Biochemist: The target is the head-tail connector protein from Anaerotignum faecicola, with this sequence: MQKVVILMKLREVSAENLIRFAKIDDADEEPEVIEAIIEAGRKFVLSQTGLELEETDDKPDLAVAMLMVCADMYDNRSYETATGKAPSVNLAAQAIINQYCRNIL

The starting minibinder is: SNSSYAYAFKLFLEIGQFLVPYMIPGSYKFLQKLFRGMMGGDREAFREAKRDFEEMLRENEEEFRREGLEEAYRELVRLYERIFER

The predicted pose of the binder on its target:
Amino acid sequence: MQKVVILMKLREVSAENLIRFAKIDDADEEPEVIEAIIEAGRKFVLSQTGLELEETDDKPDLAVAMLMVCADMYDNRSYETATGKAPSVNLAAQAIINQYCRNIL
Amino acid sequence: SNSSYAYAFKLFLEIGQFLVPYMIPGSYKFLQKLFRGMMGGDREAFREAKRDFEEMLRENEEEFRREGLEEAYRELVRLYERIFER
């Protein structure tokens, strides 16, 4: 009796997910920073797509996009200021987001 | 749009959706390299992603077996083959 695939909803993305996804070492970060990044990332995805949170429950792509965005936020915190850093890290996330928001006009 | 790009992007999404719920460590760097390789034509990034995925398969096989997730592991192997061998 095997589960074939488990899909993650945007609402389910947690600090623990991000820590593992990005291999964040606990030795040098504060839990409050990770939680702030999680909330900012979820809000960003919702804002960019224009979807209500409940509308994202059947769109597991968006959980991947959120984690990519959050990991990028963490990396920029670790190395340099967010200003001036190359946005290439966000290209995958933007490609995913664009699937849902391109026709909002 | 371009059917080659569309197919590659669909496959990228498929692997990303698969990896995230199992919380395989390092998926962020792997997915970055894979996207650059598949979508951006970055041969070095693609080669690095292939190595990452091979390591992922090797390091997690026993755990998937222990957890009764053999079908999920077989799907992961199929995704590897679709991306890197065909």

Structural biologist: None of these binders has been made or tested, so every structure and binding effect we discuss is a prediction.

Biochemist: What happens with Y28W/Q32F?

Structural biologist: Both positions are in the binder's second helix. Tyr28 lies against target Phe21, Ala22, Met68 and Ala71 and shares a backbone hydrogen bond with that phenylalanine, while Gln32 grazes target Met68. The variant is a far poorer predicted binder than the starting design, which remains our reference. No reliable binding arrangement emerges. The larger rings may crowd the site, though I can't separate their effects.

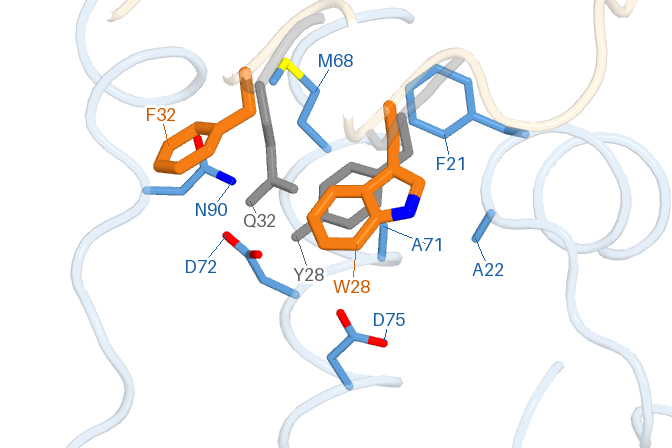
Y28W/Q32F near target Phe21, Ala22, Met68 and Ala71, with old side chains gray, new ones orange and target residues blue. The close-ups each come from a single predicted structure, whose polar contacts are dashed; some don't hold up in repeat predictions, and the text doesn't count them.

Biochemist: And F35S, farther along that helix?

Structural biologist: Binder Phe35 covers target Leu91, Ala92 and Ala95. The swap is computed to be unfavorable. Serine only brushes Ala92, probably being too small and polar to cover this nonpolar patch.

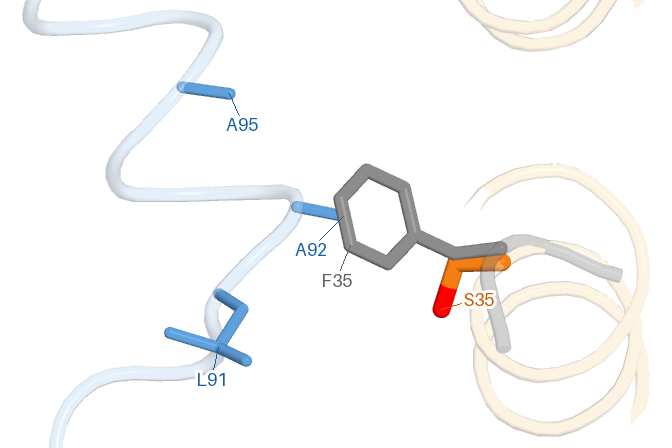
F35S beside target Leu91, Ala92 and Ala95.

Biochemist: What about isoleucine there, in F35I/L69V?

Structural biologist: That replaces the same ring along with binder Leu69, which sits in the fourth helix without a consistent target contact. Predicted binding is much poorer, and the binder can't be placed with confidence. A branched isoleucine may fit the patch less well than a flat ring, but the second swap could also be responsible.

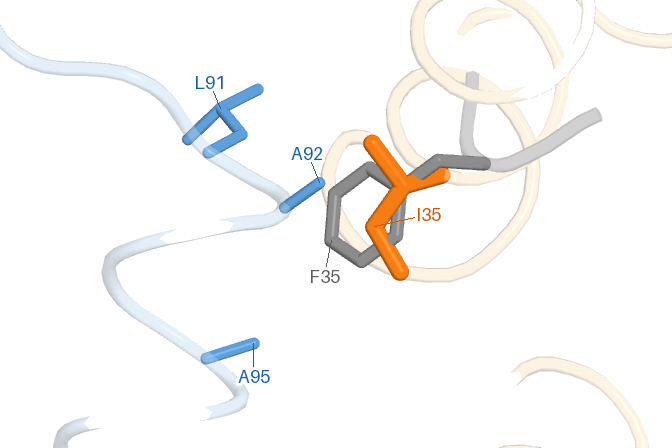
F35I with target Leu91, Ala92 and Ala95.

Biochemist: How does Y28K fare?

Structural biologist: It removes the binder ring resting on target Phe21, Ala22, Met68 and Ala71, and gives a poorer predicted binder. Lysine keeps the backbone hydrogen bond and adds a salt bridge to target Asp75. However, neither it nor binder Leu31 now packs against target Met68, and binder Met23 loses target Asn17. The charge pair apparently doesn't repay the lost packing.

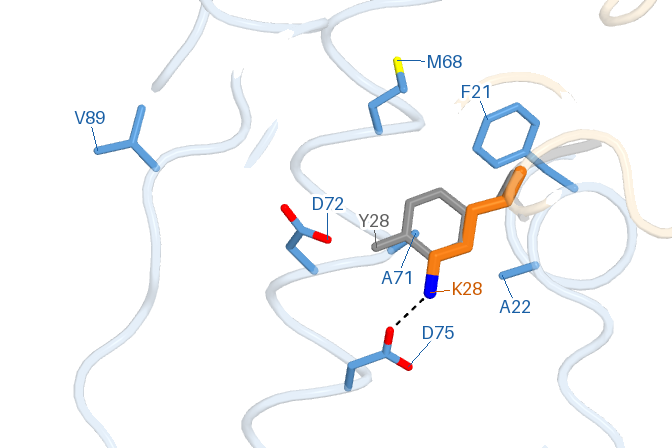
Y28K among target Phe21, Met68, Ala71 and Asp75.

Biochemist: What does S3E/M23G do?

Structural biologist: Binder Ser3, in the first helix, has no lasting target contact, while Met23, in the following loop, leans on target Glu16, Asn17 and Arg20. The pair is computed to be favorable and becomes the reference. Glu3 still has no steady partner, and Gly23 makes a backbone hydrogen bond to target Arg20. Glycine's flexibility may help the loop settle there, but neither swap is assessed alone.

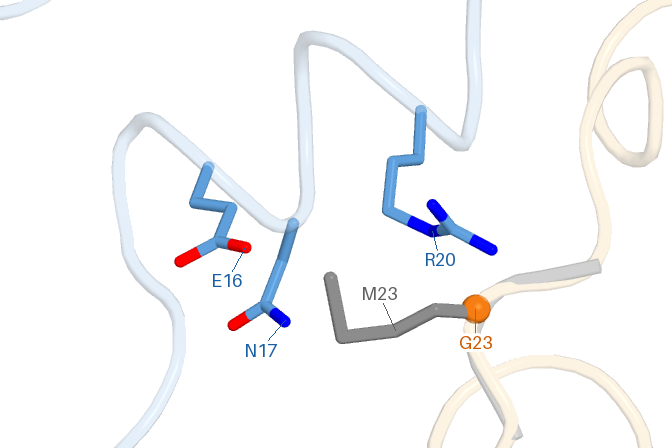
M23G alongside target Glu16, Asn17 and Arg20.

Biochemist: With those in place, what about L13T?

Structural biologist: Leu13, in the binder's first helix, touches target Ile96. This variant is a better predicted binder, so the swap is carried forward. Thr13 meets target Asp61 instead, and binder Gln17 gains a hydrogen bond to that aspartate's backbone. Meanwhile binder Gly26 loses a backbone hydrogen bond with target Arg20, and binder Tyr28 loses packing against target Asp72. A smaller, partly polar residue may suit this border between charged and nonpolar surface.

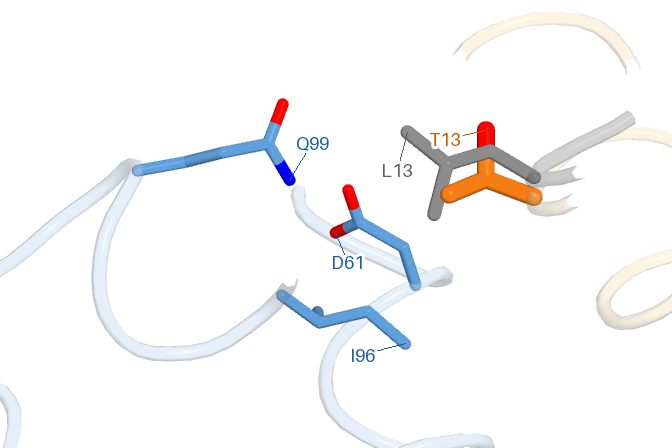
L13T near target Asp61, Ile96 and Gln99.

Biochemist: And changing that glutamine, with Q17V?

Structural biologist: Binder Gln17 rests against target Pro60 and Asp61, besides making that hydrogen bond. The swap is computed to be favorable and joins the reference. Valine gives up the bond but keeps both packing partners. Binder Thr13 shifts from target Asp61 to Ile96, and binder Pro25 picks up target Arg20. I suspect compact packing is worth more here than a hydrogen bond from a flexible side chain that must shed water to make it.

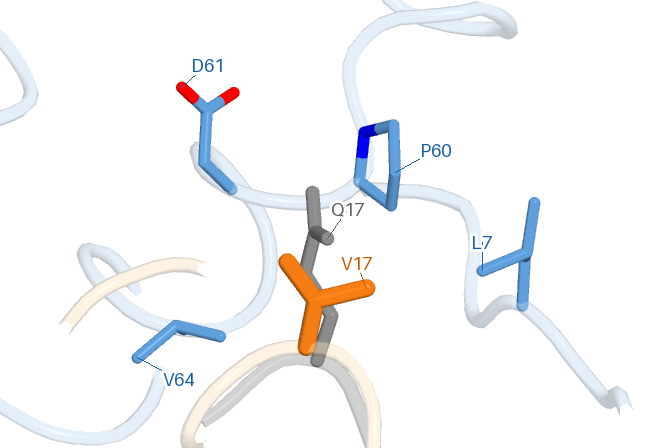
Q17V with target Leu7, Pro60, Asp61 and Val64.

Biochemist: What comes of G40M?

Structural biologist: Gly40, in the binder's second helix, has no regular partner on the target. Predicted binding is about the same, and the reference stands. Methionine reaches target Leu91, but binder Thr13 and Pro25 lose target Ile96 and Arg20 respectively, so the changes may cancel.

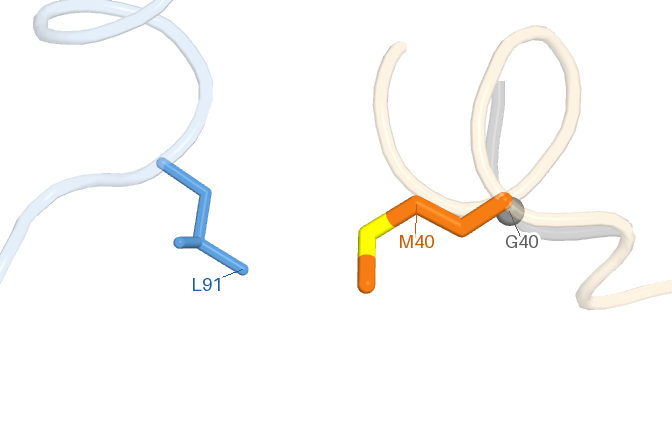
G40M beside target Leu91.

Biochemist: And I24V, in the loop?

Structural biologist: Binder Ile24 only skims target Arg20. The swap is computed to be roughly neutral and isn't kept. Valine skims the same residue, suggesting that this side chain contributes little. Binder Phe18 gains packing with target Val4, and binder Tyr28 with target Asp72, without evident benefit.

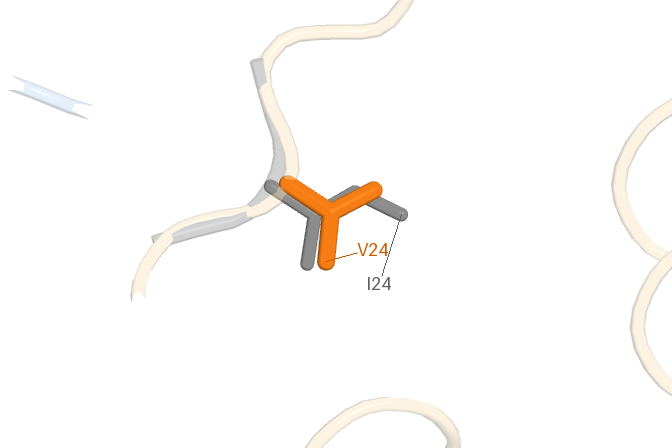
I24V, with no target residue close enough to be drawn.

Biochemist: How about F12R?

Structural biologist: Phe12, in the binder's first helix, sits on target Ala92. Replacing it gives a far poorer predicted binder. Arginine makes only glancing contact with target Ala92 and Ile96, and binder Thr13 loses its hold on that isoleucine. The likely cost is trading a ring for a charge on a nonpolar surface.

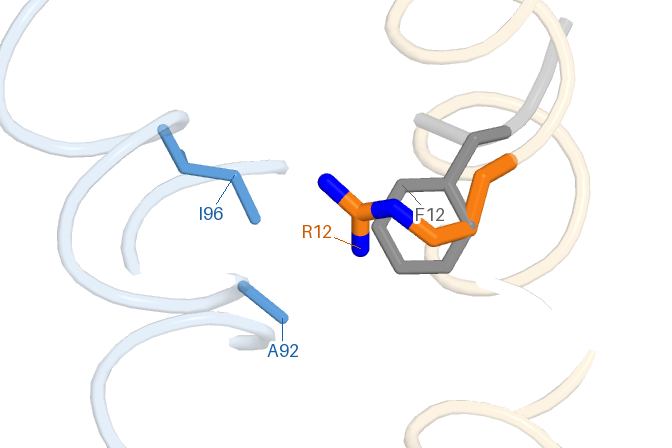
F12R next to target Ala92 and Ile96.

Biochemist: What is the effect of F9D/Y22K?

Structural biologist: Both are in the binder's first helix. Phe9 covers target Ala95, Ile96 and Gln99, while Tyr22 touches target Ile6 and hydrogen-bonds to the backbone of target Lys3 and Val4. Together the swaps are computed to be strongly unfavorable. Asp9 retains only Gln99, now with a hydrogen bond, and Lys22 has no stable contact. Other packing slips too, including binder Val20 against target Val64. Losing either ring could plausibly hurt, and I can't apportion the damage.

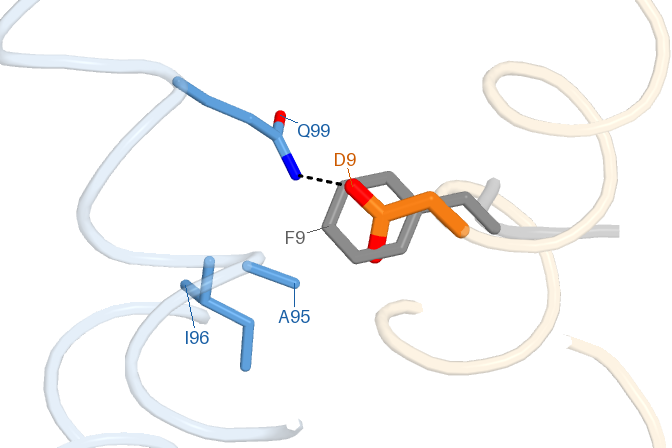
F9D facing target Ala95, Ile96 and Gln99.

Biochemist: And F9Y/L31M?

Structural biologist: Besides Phe9, this changes Leu31 in the binder's second helix, which nestles against target Phe21 and Met68. The result is a poorer predicted binder. Tyr9 keeps the old ring's partners, and Met31 keeps leucine's while adding target Val64, although binder Tyr28 loses target Ala22. These contacts don't clearly explain the decline.

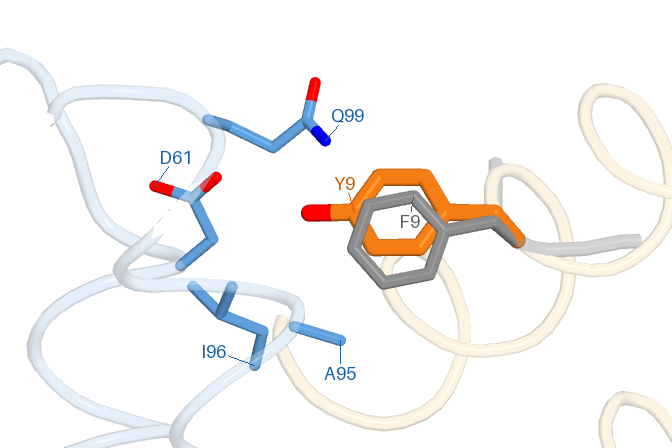
F9Y near target Asp61, Ala95, Ile96 and Gln99.

Biochemist: What about L31E by itself?

Structural biologist: Taking that leucine away from target Phe21 and Met68 in favor of glutamate is computed to be highly unfavorable. Glu31 holds only Met68. Binder Tyr28 loses target Ala22 and binder Pro25 loses target Lys23, though binder Gly26 regains its backbone bond with target Arg20. Burying a carboxylate among hydrophobic side chains is probably expensive.

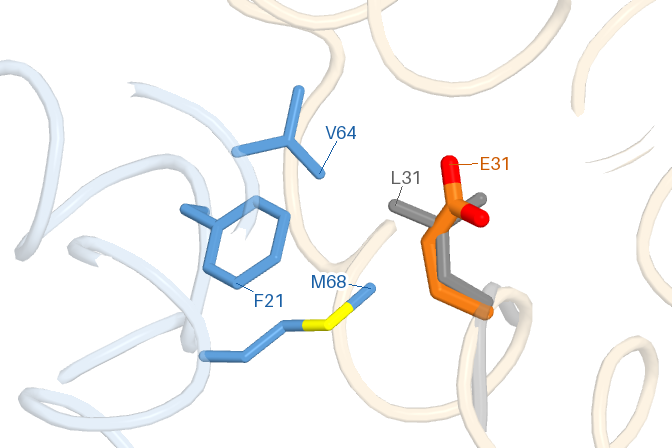
L31E among target Phe21, Val64 and Met68.

Biochemist: How does G16P turn out?

Structural biologist: Gly16, within the binder's first helix, just reaches target Val64. The variant is a much poorer predicted binder. Proline meets target Met68 and the binder shifts position. New contacts form, such as binder Phe12 with target Leu91, but binder Phe9 leaves target Ile96 and Gln99, and binder Thr13 also leaves that isoleucine. Proline adds bulk and lacks the amide hydrogen a helix uses, so it may distort this closely fitted stretch.

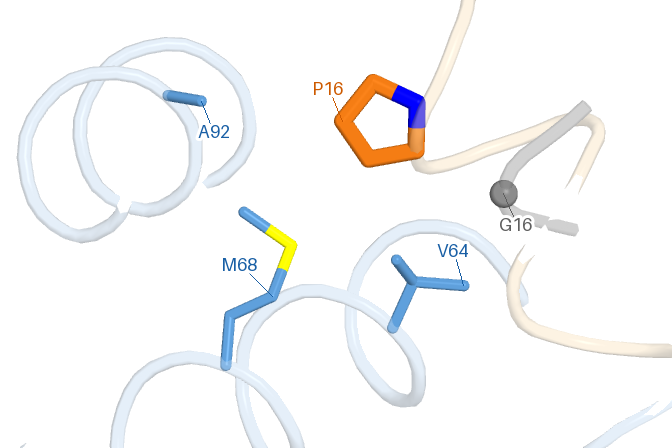
G16P with target Val64, Met68 and Ala92.

Biochemist: What happens with G26W/Y28L?

Structural biologist: Gly26, in the binder's loop, lightly touches target Arg20, Phe21 and Lys23. Binder Tyr28 occupies its site by target Phe21 and Met68, and in this reference also hydrogen-bonds to target Asp72. The combination is computed to be very unfavorable, with no dependable model of the complex. Tryptophan might crowd the loop, and leucine offers neither tyrosine's ring nor its hydroxyl. Either could matter.

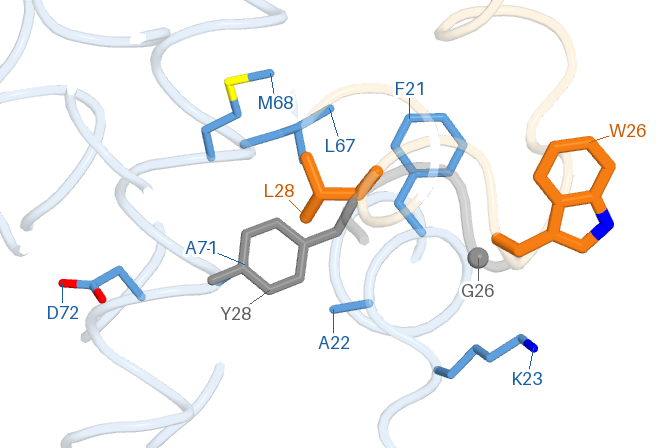
G26W/Y28L near target Phe21, Lys23, Met68 and Asp72.

Biochemist: And E63D?

Structural biologist: Glu63, in the binder's third helix, forms a salt bridge with target Arg20. Predicted binding is essentially unchanged, so the reference keeps glutamate. The shorter aspartate loses the bridge, while binder Gly26 gains a backbone hydrogen bond with the same arginine. Perhaps that compensates, or perhaps the bridge is worth little.

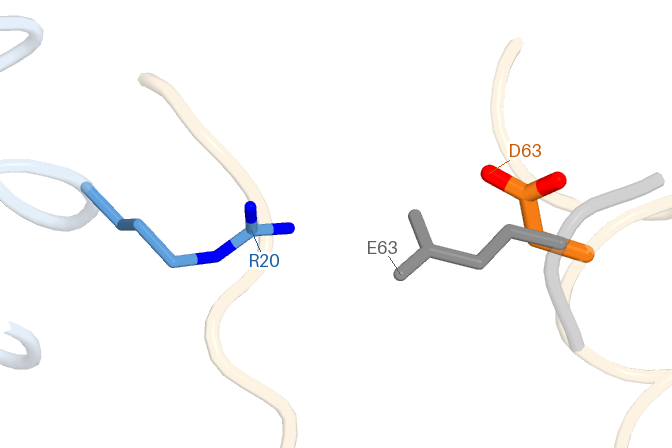
E63D beside target Arg20.

Biochemist: What does L31N/A72L give?

Structural biologist: Binder Leu31 lies against target Phe21 and Met68, and Ala72, in the binder's fourth helix, grazes target Lys3 and Val4. This is a far poorer predicted binder, with no trustworthy placement on the target. A polar residue at 31 may be as ill suited as glutamate appears to be, but the added bulk at 72 could contribute.

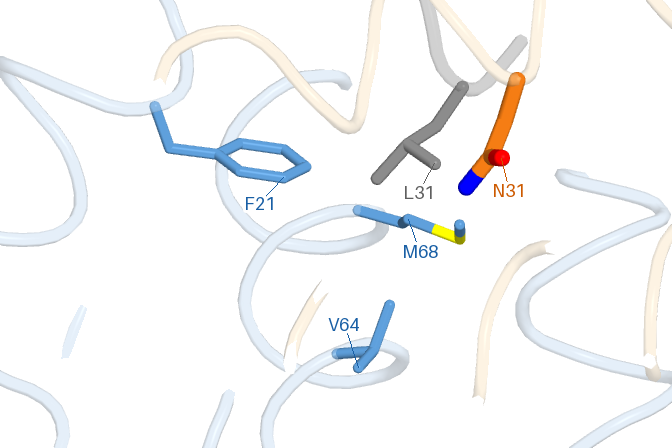
L31N with target Phe21, Val64 and Met68.

Biochemist: And F35W?

Structural biologist: Binder Phe35 is the ring over target Leu91, Ala92 and Ala95. The swap is computed to be about neutral, so phenylalanine stays. Tryptophan covers the same residues. Considering serine, and more tentatively isoleucine, this patch seems to prefer a broad aromatic face, with no reward for a larger one.

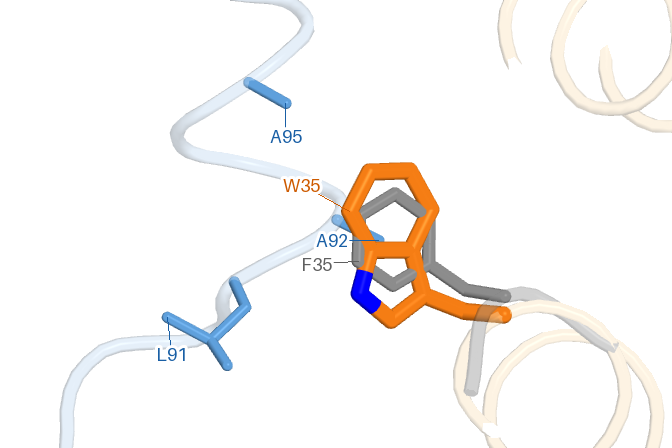
F35W against target Leu91, Ala92 and Ala95.

Biochemist: Which design comes out best overall?

Structural biologist: The one carrying S3E/L13T/Q17V/M23G. It is a far better predicted binder than the starting design, and its interface is modelled with confidence. Its sequence is: SNESYAYAFKLFTEIGVFLVPYGIPGSYKFLQKLFRGMMGGDREAFREAKRDFEEMLRENEEEFRREGLEEAYRELVRLYERIFER

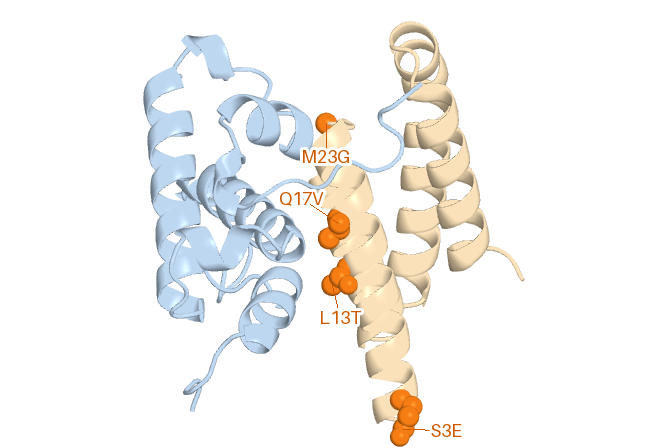
The whole final complex, with the target pale blue, the binder pale orange and side chains that differ from the start as orange spheres.

Biochemist: So what does this target want from a binder?

Structural biologist: The predictions favor a largely hydrophobic face built from the binder's first two helices. Aromatic rings at binder positions 9, 12 and 35 cover the target helix running through Leu91, Ala92, Ala95 and Ile96, with phenylalanine or tryptophan acceptable at 35. Binder Tyr28 and Leu31 suit the patch around target Phe21 and Met68. Binder Val20 also packs by target Phe21, and binder Tyr22 holds the target's N-terminal stretch, although no variant isolates either one.

Between these anchors, the predictions favor small residues on the binder: threonine at 13 and valine at 17, near target Ile96, Pro60 and Asp61, and glycine rather than proline at 16. Glycine at 23 offers its backbone to target Arg20, though its predicted benefit is seen only together with S3E.

They argue against charges at binder positions 12, 28 and 31, and against shrinking the ring at 35 to a small polar group. The peripheral swaps at 24, 40 and 63 make little computed difference. Above all, they favor keeping the target's nonpolar patches covered over trading that packing for a new salt bridge or hydrogen bond.